Q: How does a small helical protein grip a surface where exposed hydrophobic side chains lie among charges and polar backbone groups? The target is a cupin type-1 domain-containing protein from Hypoxylon, and the binder is a 92-residue minibinder.

Target: MYNPWVFTAISGLLTGPVDVQPKFNITAVSARDGRSVLECWQIDKPFSYSHSLLDNGIAILDFGDVSKMSYTFVPPQYKQEPHNAPYNQWLIMLKGLGYITIPDDPTASAYVTPGQVLFAADTADVSSKGHLSQFPGVTENVFVQIPTKDNQIPAHTVLYTGPCKPAESDHLSALASNVSSRA

Starting binder: GEEEEKEEIEEEIKEKEEDIQILKFLIAIVEENLEYLKETVEVLEEQGDPENEPMIKMLRELIKYLEEKRKEFKKLLAKVKRQLAELEEELS

Structure prediction before any mutation:
Amino acid sequence: MYNPWVFTAISGLLTGPVDVQPKFNITAVSARDGRSVLECWQIDKPFSYSHSLLDNGIAILDFGDVSKMSYTFVPPQYKQEPHNAPYNQWLIMLKGLGYITIPDDPTASAYVTPGQVLFAADTADVSSKGHLSQFPGVTENVFVQIPTKDNQIPAHTVLYTGPCKPAESDHLSALASNVSSRA
Amino acid sequence: GEEEEKEEIEEEIKEKEEDIQILKFLIAIVEENLEYLKETVEVLEEQGDPENEPMIKMLRELIKYLEEKRKEFKKLLAKVKRQLAELEEELS
């Protein structure tokens, strides 16, 4: 007798145990001692799950309240001048490739690829030189920027200095791990 | 009983079929990302700007990471396909 599950493609991607809690780890452009710094953050707010039969395995991270949202379009092969985050804000990369460096630390760099979320908190009141963004890819770049309500920084734990390593923030590995555990 | 065992095998077959589709999807994403990143590195290398060398190095490390993931996913896909074939043989 075959299983009556009706949403195989989406369910197959999210069929892990309901009470498994994925961690949301993102690279942040933060500030320390008047200088921008790259950090890997684990967002303290947990994922929540839908418990409907149709939505079993869907995980939702609620970013909380925001003040506005902008849609940004950057040409390929583009280098910005050093700048500060204008607000404490989420950034969601939709298309292209971002590359971030820190003027005050030439060993610090991070990439941002589509699907990644980054938080920028190096506003001018906490960072004198900001960060440098480049968009070295061969297509246009598209991202959204989402300042938080009242300029708040989301509750987080700093896992380490530097950008999140791919294994720490890679959703591909999470999906494959579910399959591997069944094999 | 025997009927319950066949139903369990059929459910497992469906699970393996779904896992195969997940792995094919993951491999397709990785291959698309690799193509984009490799093209980007080629363009940067043709420009010949020494200031780009740290960025090129980081992108090559990302390429290497994704190539390792592709290998892992392909190995897992082959394993799941063998498990599916064994289950299908049990059912027949």
């Amino acid at each position: 007798m075959y299983n009556p599950w009706v949403f195989t493609a989406i369910s197959g991607l999210l069929t892990g145990p309901v009470d498994v809690q994925p961690k949301f780890n993102i690279t942040a452009v933060s500030a320390r001692d008047g200088r921008s710094v790259l950090e890997c953050w684990q967002i303290d707010k947990p994922f929540s799950y839908s418990h409907s039969l149709l939505d079993n395995g869907i995980a939702i991270l609620d970013f909380g309240d925001v003040s506005k949202m902008s849609y940004t379009f950057v040409p390929p092969q583009y280098k910005q001048e050093p700048h500060n985050a204008p607000y404490n804000q989420w950034l969601i990369m939709l298309k292209g490739l971002g590359y971030i460096t820190i003027p005050d630390d030439p060993t610090a760099s991070a990439y941002v690829t589509p699907g990644q979320v980054l938080f920028a908190a190096d506003t001018a009141d906490v960072s004198s030189k900001g960060h440098l963004s480049q968009f070295p890819g061969v297509t246009e770049n598209v991202f959204v920027q989402i300042p938080t309500k009242d300029n708040q920084i989301p509750a987080h734990t700093v896992l380490y200095t530097g950008p999140c390593k791919p294994a720490e923030s890679d959703h591909l590995s999470a999906l494959a791990s579910n399959v591997s555990s069944r094999a | 009983g025997e009927e319950e065992e066949k139903e369990e095998i059929e459910e497992e077959i469906k699970e393996k079929e779904e896992d195969i589709q997940i792995l094919k999807f993951l491999i397709a994403i990785v291959e698309e990302n690799l193509e984009y990143l490799k093209e980007t590195v080629e363009v940067l290398e043709e420009q010949g700007d020494p200031e780009n060398e740290p960025m090129i190095k980081m992108l090559r490390e990302l390429i290497k990471y994704l190539e390792e993931k592709r290998k892992e996913f392909k190995k897992l896909l082959a394993k799941v396909k063998r498990q599916l074939a064994e289950l299908e043989e049990e059912l027949s």

A: It has to cover the greasy patches while giving partners to the polar groups it buries. This binder lays two helices across the target's strands, loops and helical end. All structures and outcomes here are computed predictions, not measurements. Each variant is compared with the baseline, the best design so far.

Q: What does D19Y+L26M+Y36L+L59M do?

A: It is predicted to be strongly deleterious. On binder helix 1, Tyr19 gives up the salt bridge to target Arg182, and Leu36 cannot make tyrosine's hydrogen bonds to target Thr139 and the Val138 backbone. Binder Met26 loses target Leu175, Met59 adds target Pro136, and the pose shifts. The lost polar anchors are plausible causes.

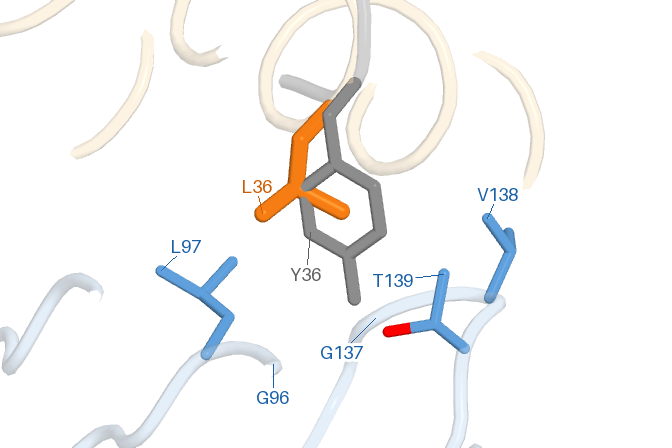
Y36L near target Gly96, Val138 and Thr139, with the old side chain gray, the new one orange and target residues blue. These views use one predicted model apiece and draw its polar contacts as dashes; the discussion ignores those that don't recur across predictions.

Q: And I22L+Y36V+V43A+L62D?

A: This variant is predicted to be deleterious. Binder Val36 loses the tyrosine's hydrogen bonds, while Leu22 and Ala43 only graze the target. On helix 2, Asp62 gains a hydrogen bond to target Tyr111, but the binder shifts, and that bond apparently cannot offset the looser fit of helix 1.

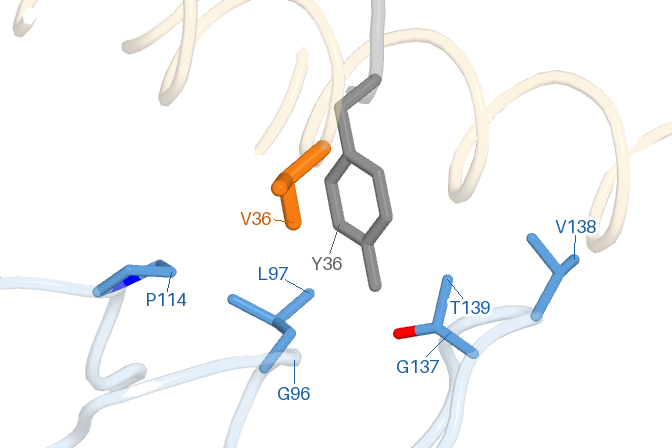
Y36V beside target Gly96, Leu97, Pro114 and Thr139.

Q: What about D19R+L59Y?

A: The pair is predicted to be strongly deleterious. Binder Arg19 reaches the target backbone but puts a positive charge beside target Arg182, probably turning attraction into repulsion. Binder Tyr59 exchanges contact with target Leu97 for Pro136 and a hydrogen bond to the Gly98 backbone. The pose moves, and either mutation could contribute.

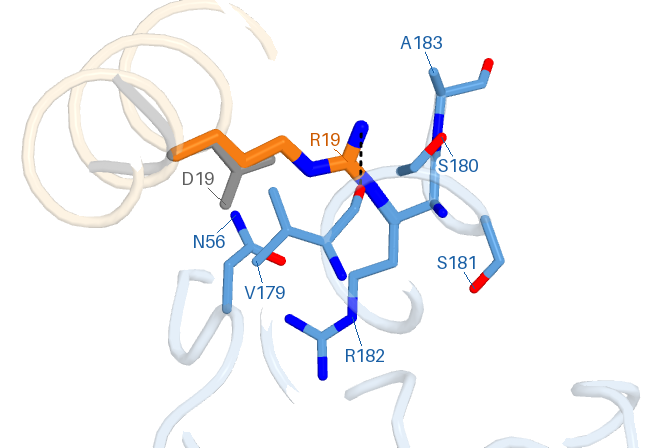
D19R near target Val179 and Arg182, with the old binder laid onto the new pose.

Q: How does E7D+L37F fare?

A: It is predicted to be deleterious. Binder position 7 has no lasting contact either way. Binder Leu37 only brushes target Leu97, whereas Phe37 rests against target Thr113. Its neighbour Tyr36 loses the hydrogen bond to the target's Val138 backbone, so the larger ring may disturb that fit.

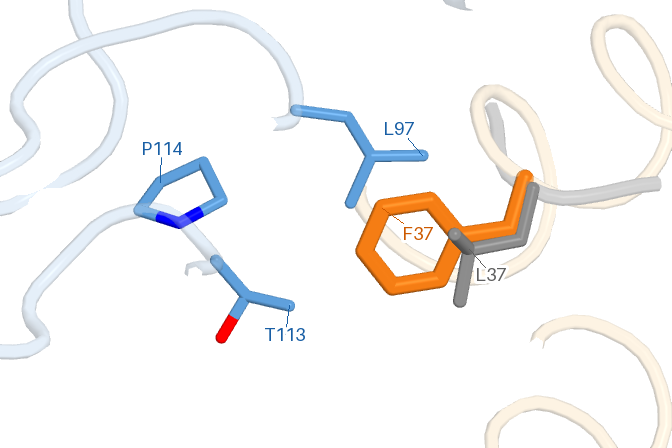
L37F among target Leu97, Thr113 and Pro114.

Q: What happens with E7L+K16E+L44I+L62I?

A: The effect is predicted to be strongly deleterious. Reversing the charge at binder position 16 removes a hydrogen bond to the backbone of target Arg182, and binder Glu15 stops packing against that arginine. Binder Ile44 loosens on target Pro136, Ile62 keeps target Tyr111, and Leu7 stays clear. A weaker hold around the arginine is one likely cause.

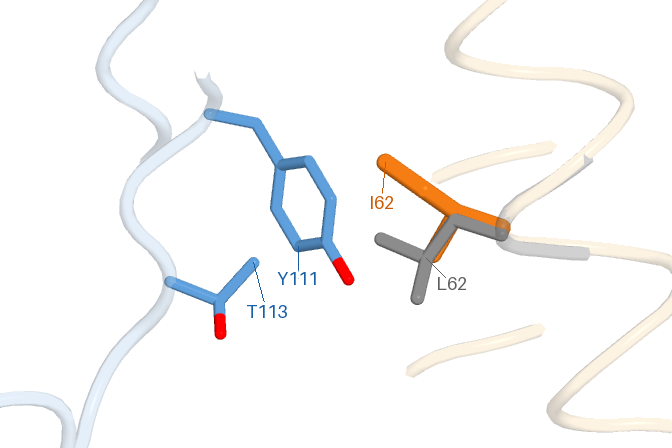
L62I beside target Tyr111 and Thr113.

Q: And M58Q+Y65R+K69L+K79V, all on helix 2?

A: Together they are predicted to be strongly deleterious. Binder Met58 lies across target Tyr99, Ser109, Ala110 and Tyr111, whereas Gln58 keeps only the Tyr111 packing and hydrogen-bonds to Ser109. Binder Arg65 and Leu69 lose the bonds to target Asp170 and Ser173, and Val79 hardly reaches target Ala183. New contacts elsewhere seem unable to repay such widespread losses.

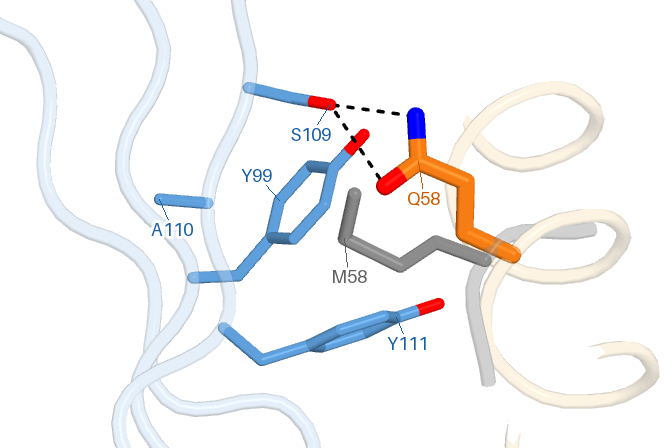
M58Q against target Tyr99, Ser109, Ala110 and Tyr111.

Q: What comes of D19W+Y36R+M58W+K69N?

A: This set is predicted to be strongly deleterious. It replaces the binder's partners for target Arg182, Thr139 and Ser173, along with the methionine over the target's strands. No reliable placement of the binder emerges, so new contacts cannot explain the result.

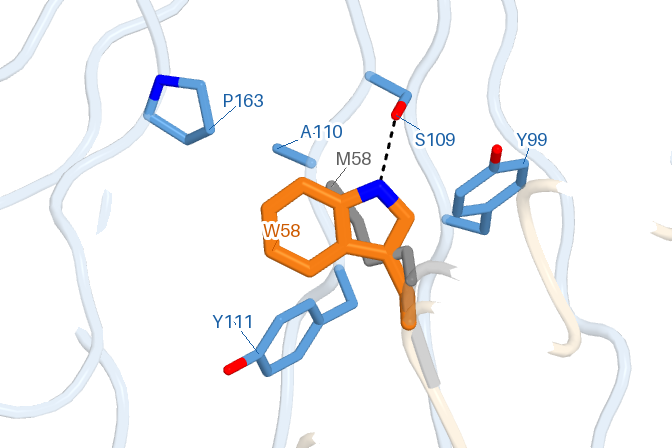
M58W with target Tyr99, Ser109, Tyr111 and Pro163.

Q: How about E10P+L44S+L76E+K79R?

A: It is predicted to be deleterious. Binder Leu76 packs against target Val179 and Ser180, while Glu76 offers only a hydrogen bond to that serine. Binder Arg79 bonds to the target's Val179 backbone, Ser44 scarcely meets target Pro136, and the pose shifts. Binder Pro10 lies outside the interface, but proline lacks a backbone NH and may distort helix 1.

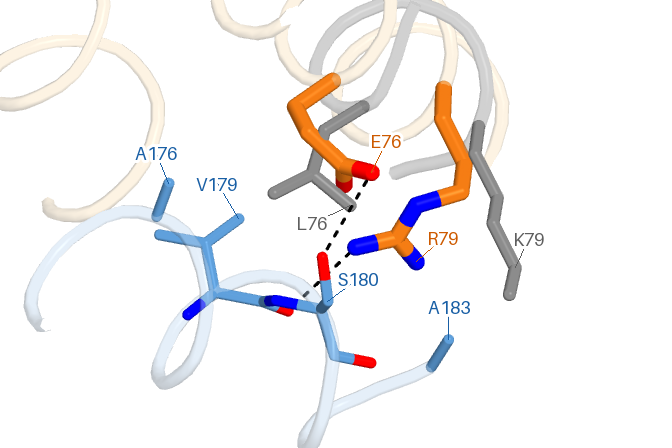
L76E and K79R near target Val179, Ser180 and Ala183.

Q: What does E10L+K14R+E39L+Y65M give?

A: The combination is predicted to be deleterious. Binder Met65 still touches target Pro166 but loses tyrosine's packing and hydrogen bond with Asp170, which now pairs with binder Lys69. Binder Leu39 keeps target Val138, and positions 10 and 14 have no stable contacts. The tyrosine is the most visible loss, though its effect is not isolated.

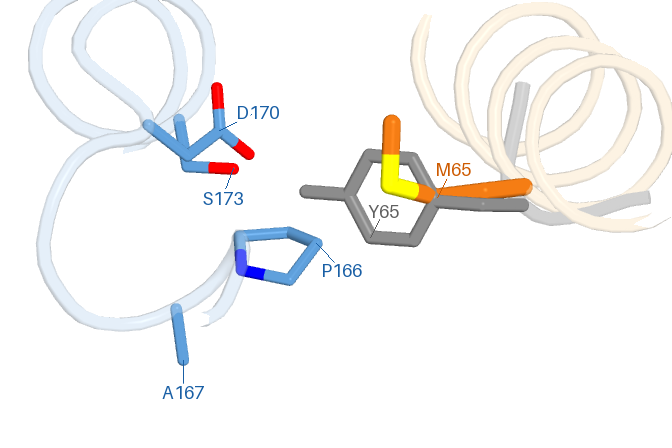
Y65M beside target Pro166, Ala167 and Asp170.

Q: And E11D+L26M+L62Y+Y65F?

A: These are predicted to be deleterious. Binder Tyr62 extends from target Tyr111 to Thr113 and Pro166, Met26 keeps leucine's partners, and Asp11 stays off the interface. Binder Phe65 packs broadly but has no hydroxyl for target Asp170. Covering a carboxylate without bonding to it may cost more than the extra packing returns.

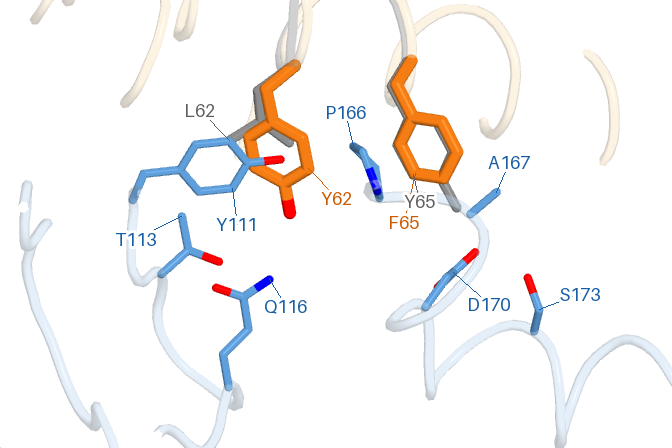
Y65F and L62Y near target Tyr111, Thr113, Pro166 and Asp170.

Q: What is the outcome for D19H+L44W+N52L+F73M?

A: It is predicted to be strongly deleterious. In the baseline, binder Asp19 pairs with target Arg182, Leu44 meets target Pro136, Asn52 skims target Gln134, and Phe73 covers target Leu172 and Ala176. The variant has no trustworthy pose, so blaming the missing negative charge is only a guess.

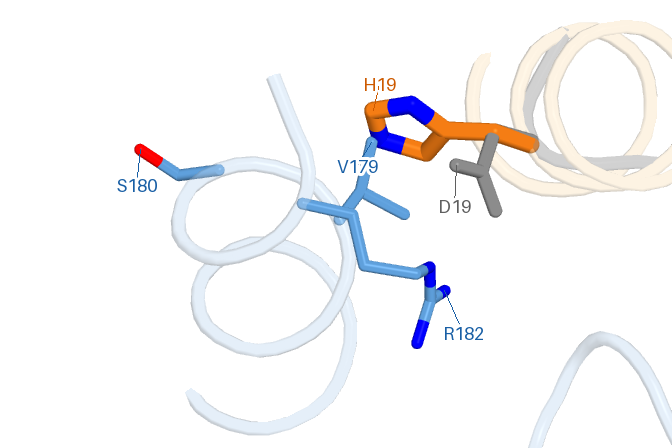
D19H near target Val179, Ser180 and Arg182, with the variant laid onto the earlier design's pose.

Q: What about L26F+M58Q?

A: This pair is predicted to be deleterious. Binder Phe26 retains target Leu172, Leu175 and Ala176 and adds Ser173. Binder Gln58 touches only target Tyr111. A polar amide probably suits that patch less than methionine does, though the bulkier ring could also carry a cost.

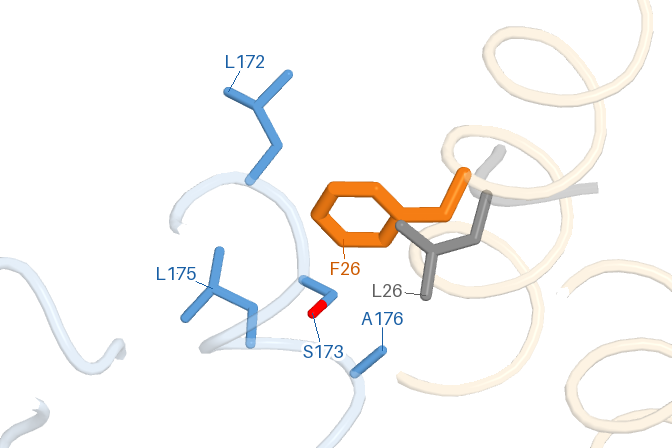
L26F against target Leu172, Ser173, Leu175 and Ala176.

Q: How does E10Q+L23S+Y36I+Q83I compare?

A: It is predicted to be deleterious. Binder Ser23 nearly loses target Val179, and Ile36 just grazes target Val138, without tyrosine's hydrogen bonds. Binder Ile83 keeps target Ala183, and Gln10 remains uninvolved. As with leucine and valine at position 36, hydrophobicity alone appears insufficient for this target loop.

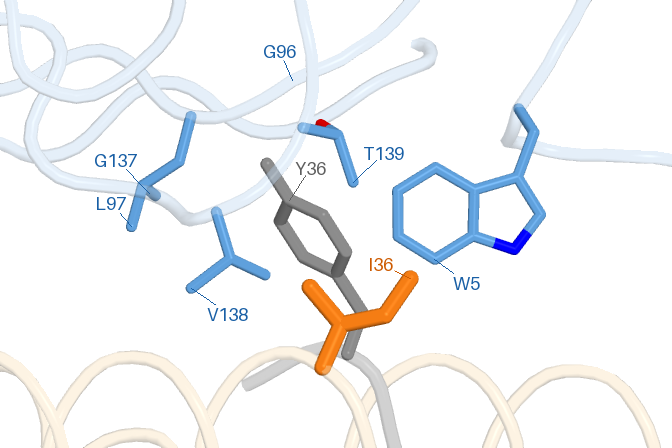
Y36I beside target Gly96, Val138 and Thr139.

Q: And N33K+L59F?

A: This variant is predicted to be beneficial and becomes the baseline. Binder Asn33 has no lasting contact, but the longer Lys33 hydrogen-bonds to target Thr113 and the Pro114 backbone. Binder Phe59 keeps target Leu97 and adds Tyr99 and Pro136, plausibly filling that hydrophobic patch better. Binder Tyr36 and Thr40 also settle against target Leu97. Neither mutation can be credited alone.

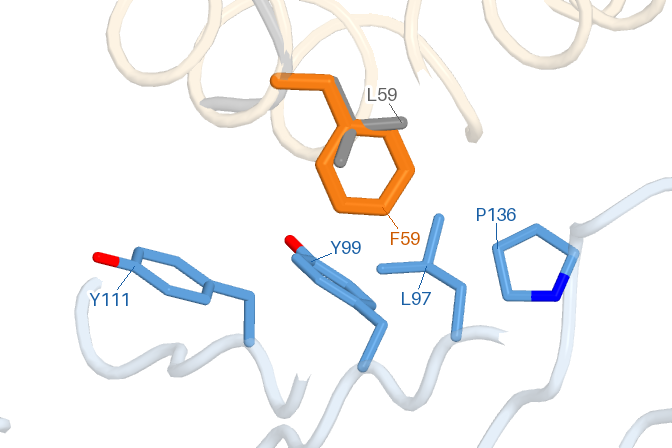
L59F among target Leu97, Tyr99, Tyr111 and Pro136.

Q: What does E15Q+V43L do?

A: It is predicted to be neutral, so the baseline stays. Binder Gln15 loses the salt bridge to target Arg182 but still packs there. Binder Leu43 rests on target Gln77, which valine only brushes. Either both changes matter little or they cancel.

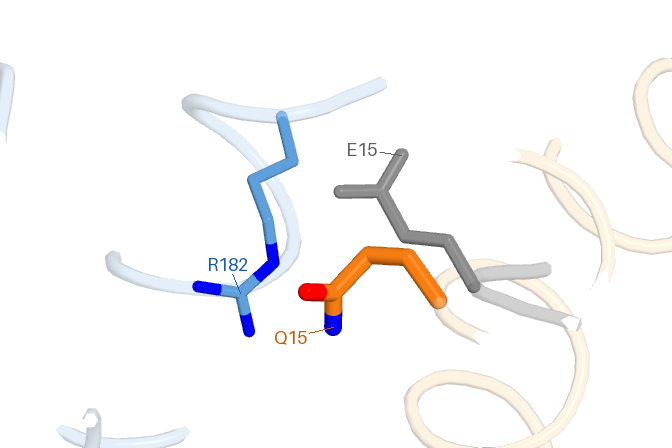
E15Q beside target Arg182.

Q: And E15Q+L44V+F73Y+E88Q?

A: The set is predicted to be beneficial, and all four mutations enter the baseline. Binder Gln15 again packs on target Arg182 without a salt bridge, Val44 eases off target Pro136, Tyr73 keeps target Ala176 but loses Leu172, and Gln88 makes no regular contact. Elsewhere, binder Phe25 gains target Leu172 and Leu62 gains target Pro166, while Lys69 loses its bond to target Ser173. These mixed changes do not clearly explain the gain.

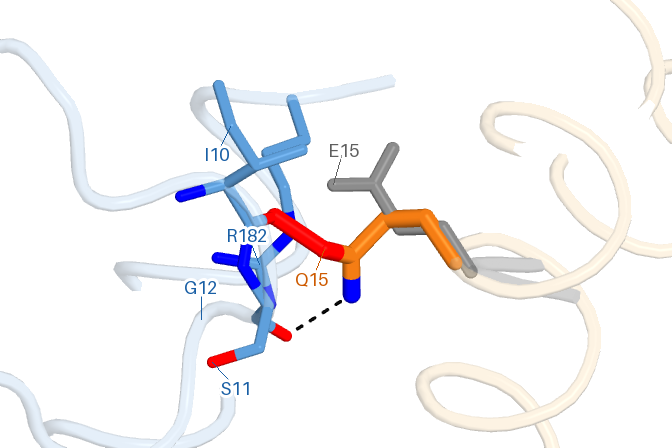
E15Q with target Ile10, Ser11, Gly12 and Arg182.

Q: What happens with D19E+L26A+K33E+Y36S?

A: It is predicted to be deleterious. Binder Glu19 preserves the salt bridge to target Arg182, but Ala26 gives up most of leucine's packing and Ser36 loses hold of the target altogether. Binder Glu33 keeps a bond to target Thr113 but none to Pro114. The two shortened side chains probably leave useful surface uncovered.

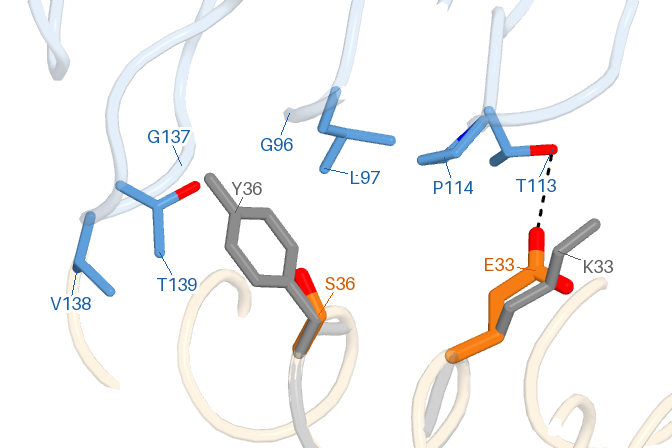
Y36S and K33E near target Thr113, Pro114, Val138 and Thr139.

Q: How about F25W+K33E+E39Y+L62A?

A: This combination is predicted to be deleterious. Binder Glu33 again loses the target's Pro114 backbone, presumably because a carboxylate cannot donate a hydrogen bond to a carbonyl as lysine can. Binder Trp25 loses target Leu172 and Ala62 loses target Pro166, while Tyr39 keeps target Val138. The cost may be shared.

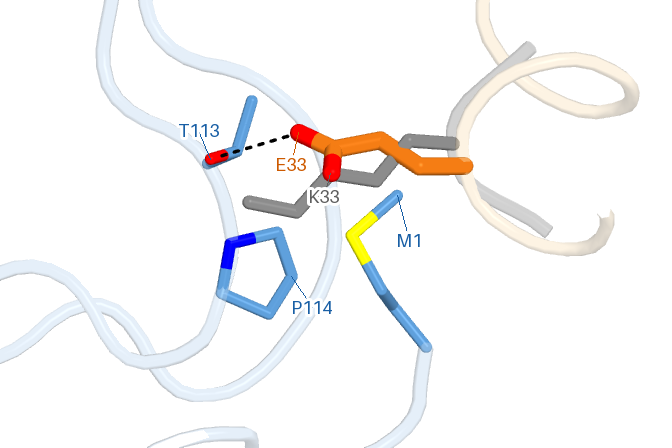
K33E beside target Thr113 and Pro114.

Q: Which design comes out best overall?

A: The one carrying E15Q+N33K+L44V+L59F+F73Y+E88Q, which together are predicted to be strongly beneficial relative to the start, with a confidently modelled interface.

Final binder: GEEEEKEEIEEEIKQKEEDIQILKFLIAIVEEKLEYLKETVEVVEEQGDPENEPMIKMFRELIKYLEEKRKEYKKLLAKVKRQLAELQEELS

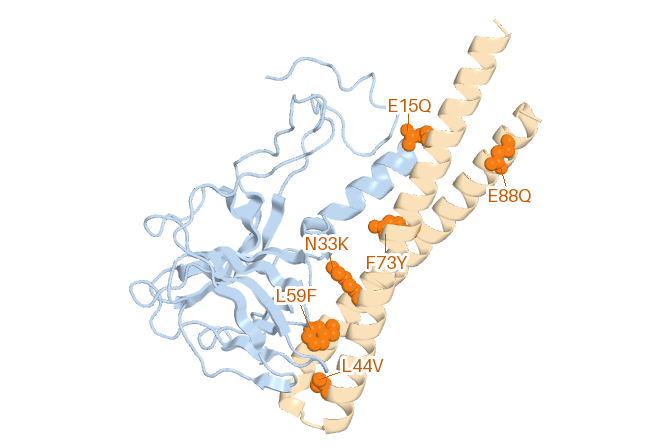
The final complex, with the target pale blue, the binder pale orange and side chains that differ from the start as orange spheres.

Q: What does this target want from a binder?

A: Since the mutations come in groups, preferences at single positions are inferences. On binder helix 1, the predictions favor an acidic residue at 19 and lysine at 16 around target Arg182, with hydrophobic side chains at 22, 23, 25 and 26 along the target helix from Leu172 to Val179. They also favor a long donor such as lysine at 33 for target Thr113 and Pro114, and tyrosine at 36 to pack and hydrogen-bond at the target loop around Thr139.

On helix 2, they favor methionine at 58, phenylalanine at 59 and leucine at 62 over target Leu97, Tyr99 and Tyr111, then tyrosine at 65 for target Asp170 and leucine at 76 for target Val179. Binder position 15 needs no charge, and 44 can be as small as valine. The predictions argue against positive or aromatic residues at 19, acidic ones at 16 or 33, replacing either tyrosine at 36 or 65, proline within helix 1, and small or polar substitutes at 23, 26, 58, 62 and 76.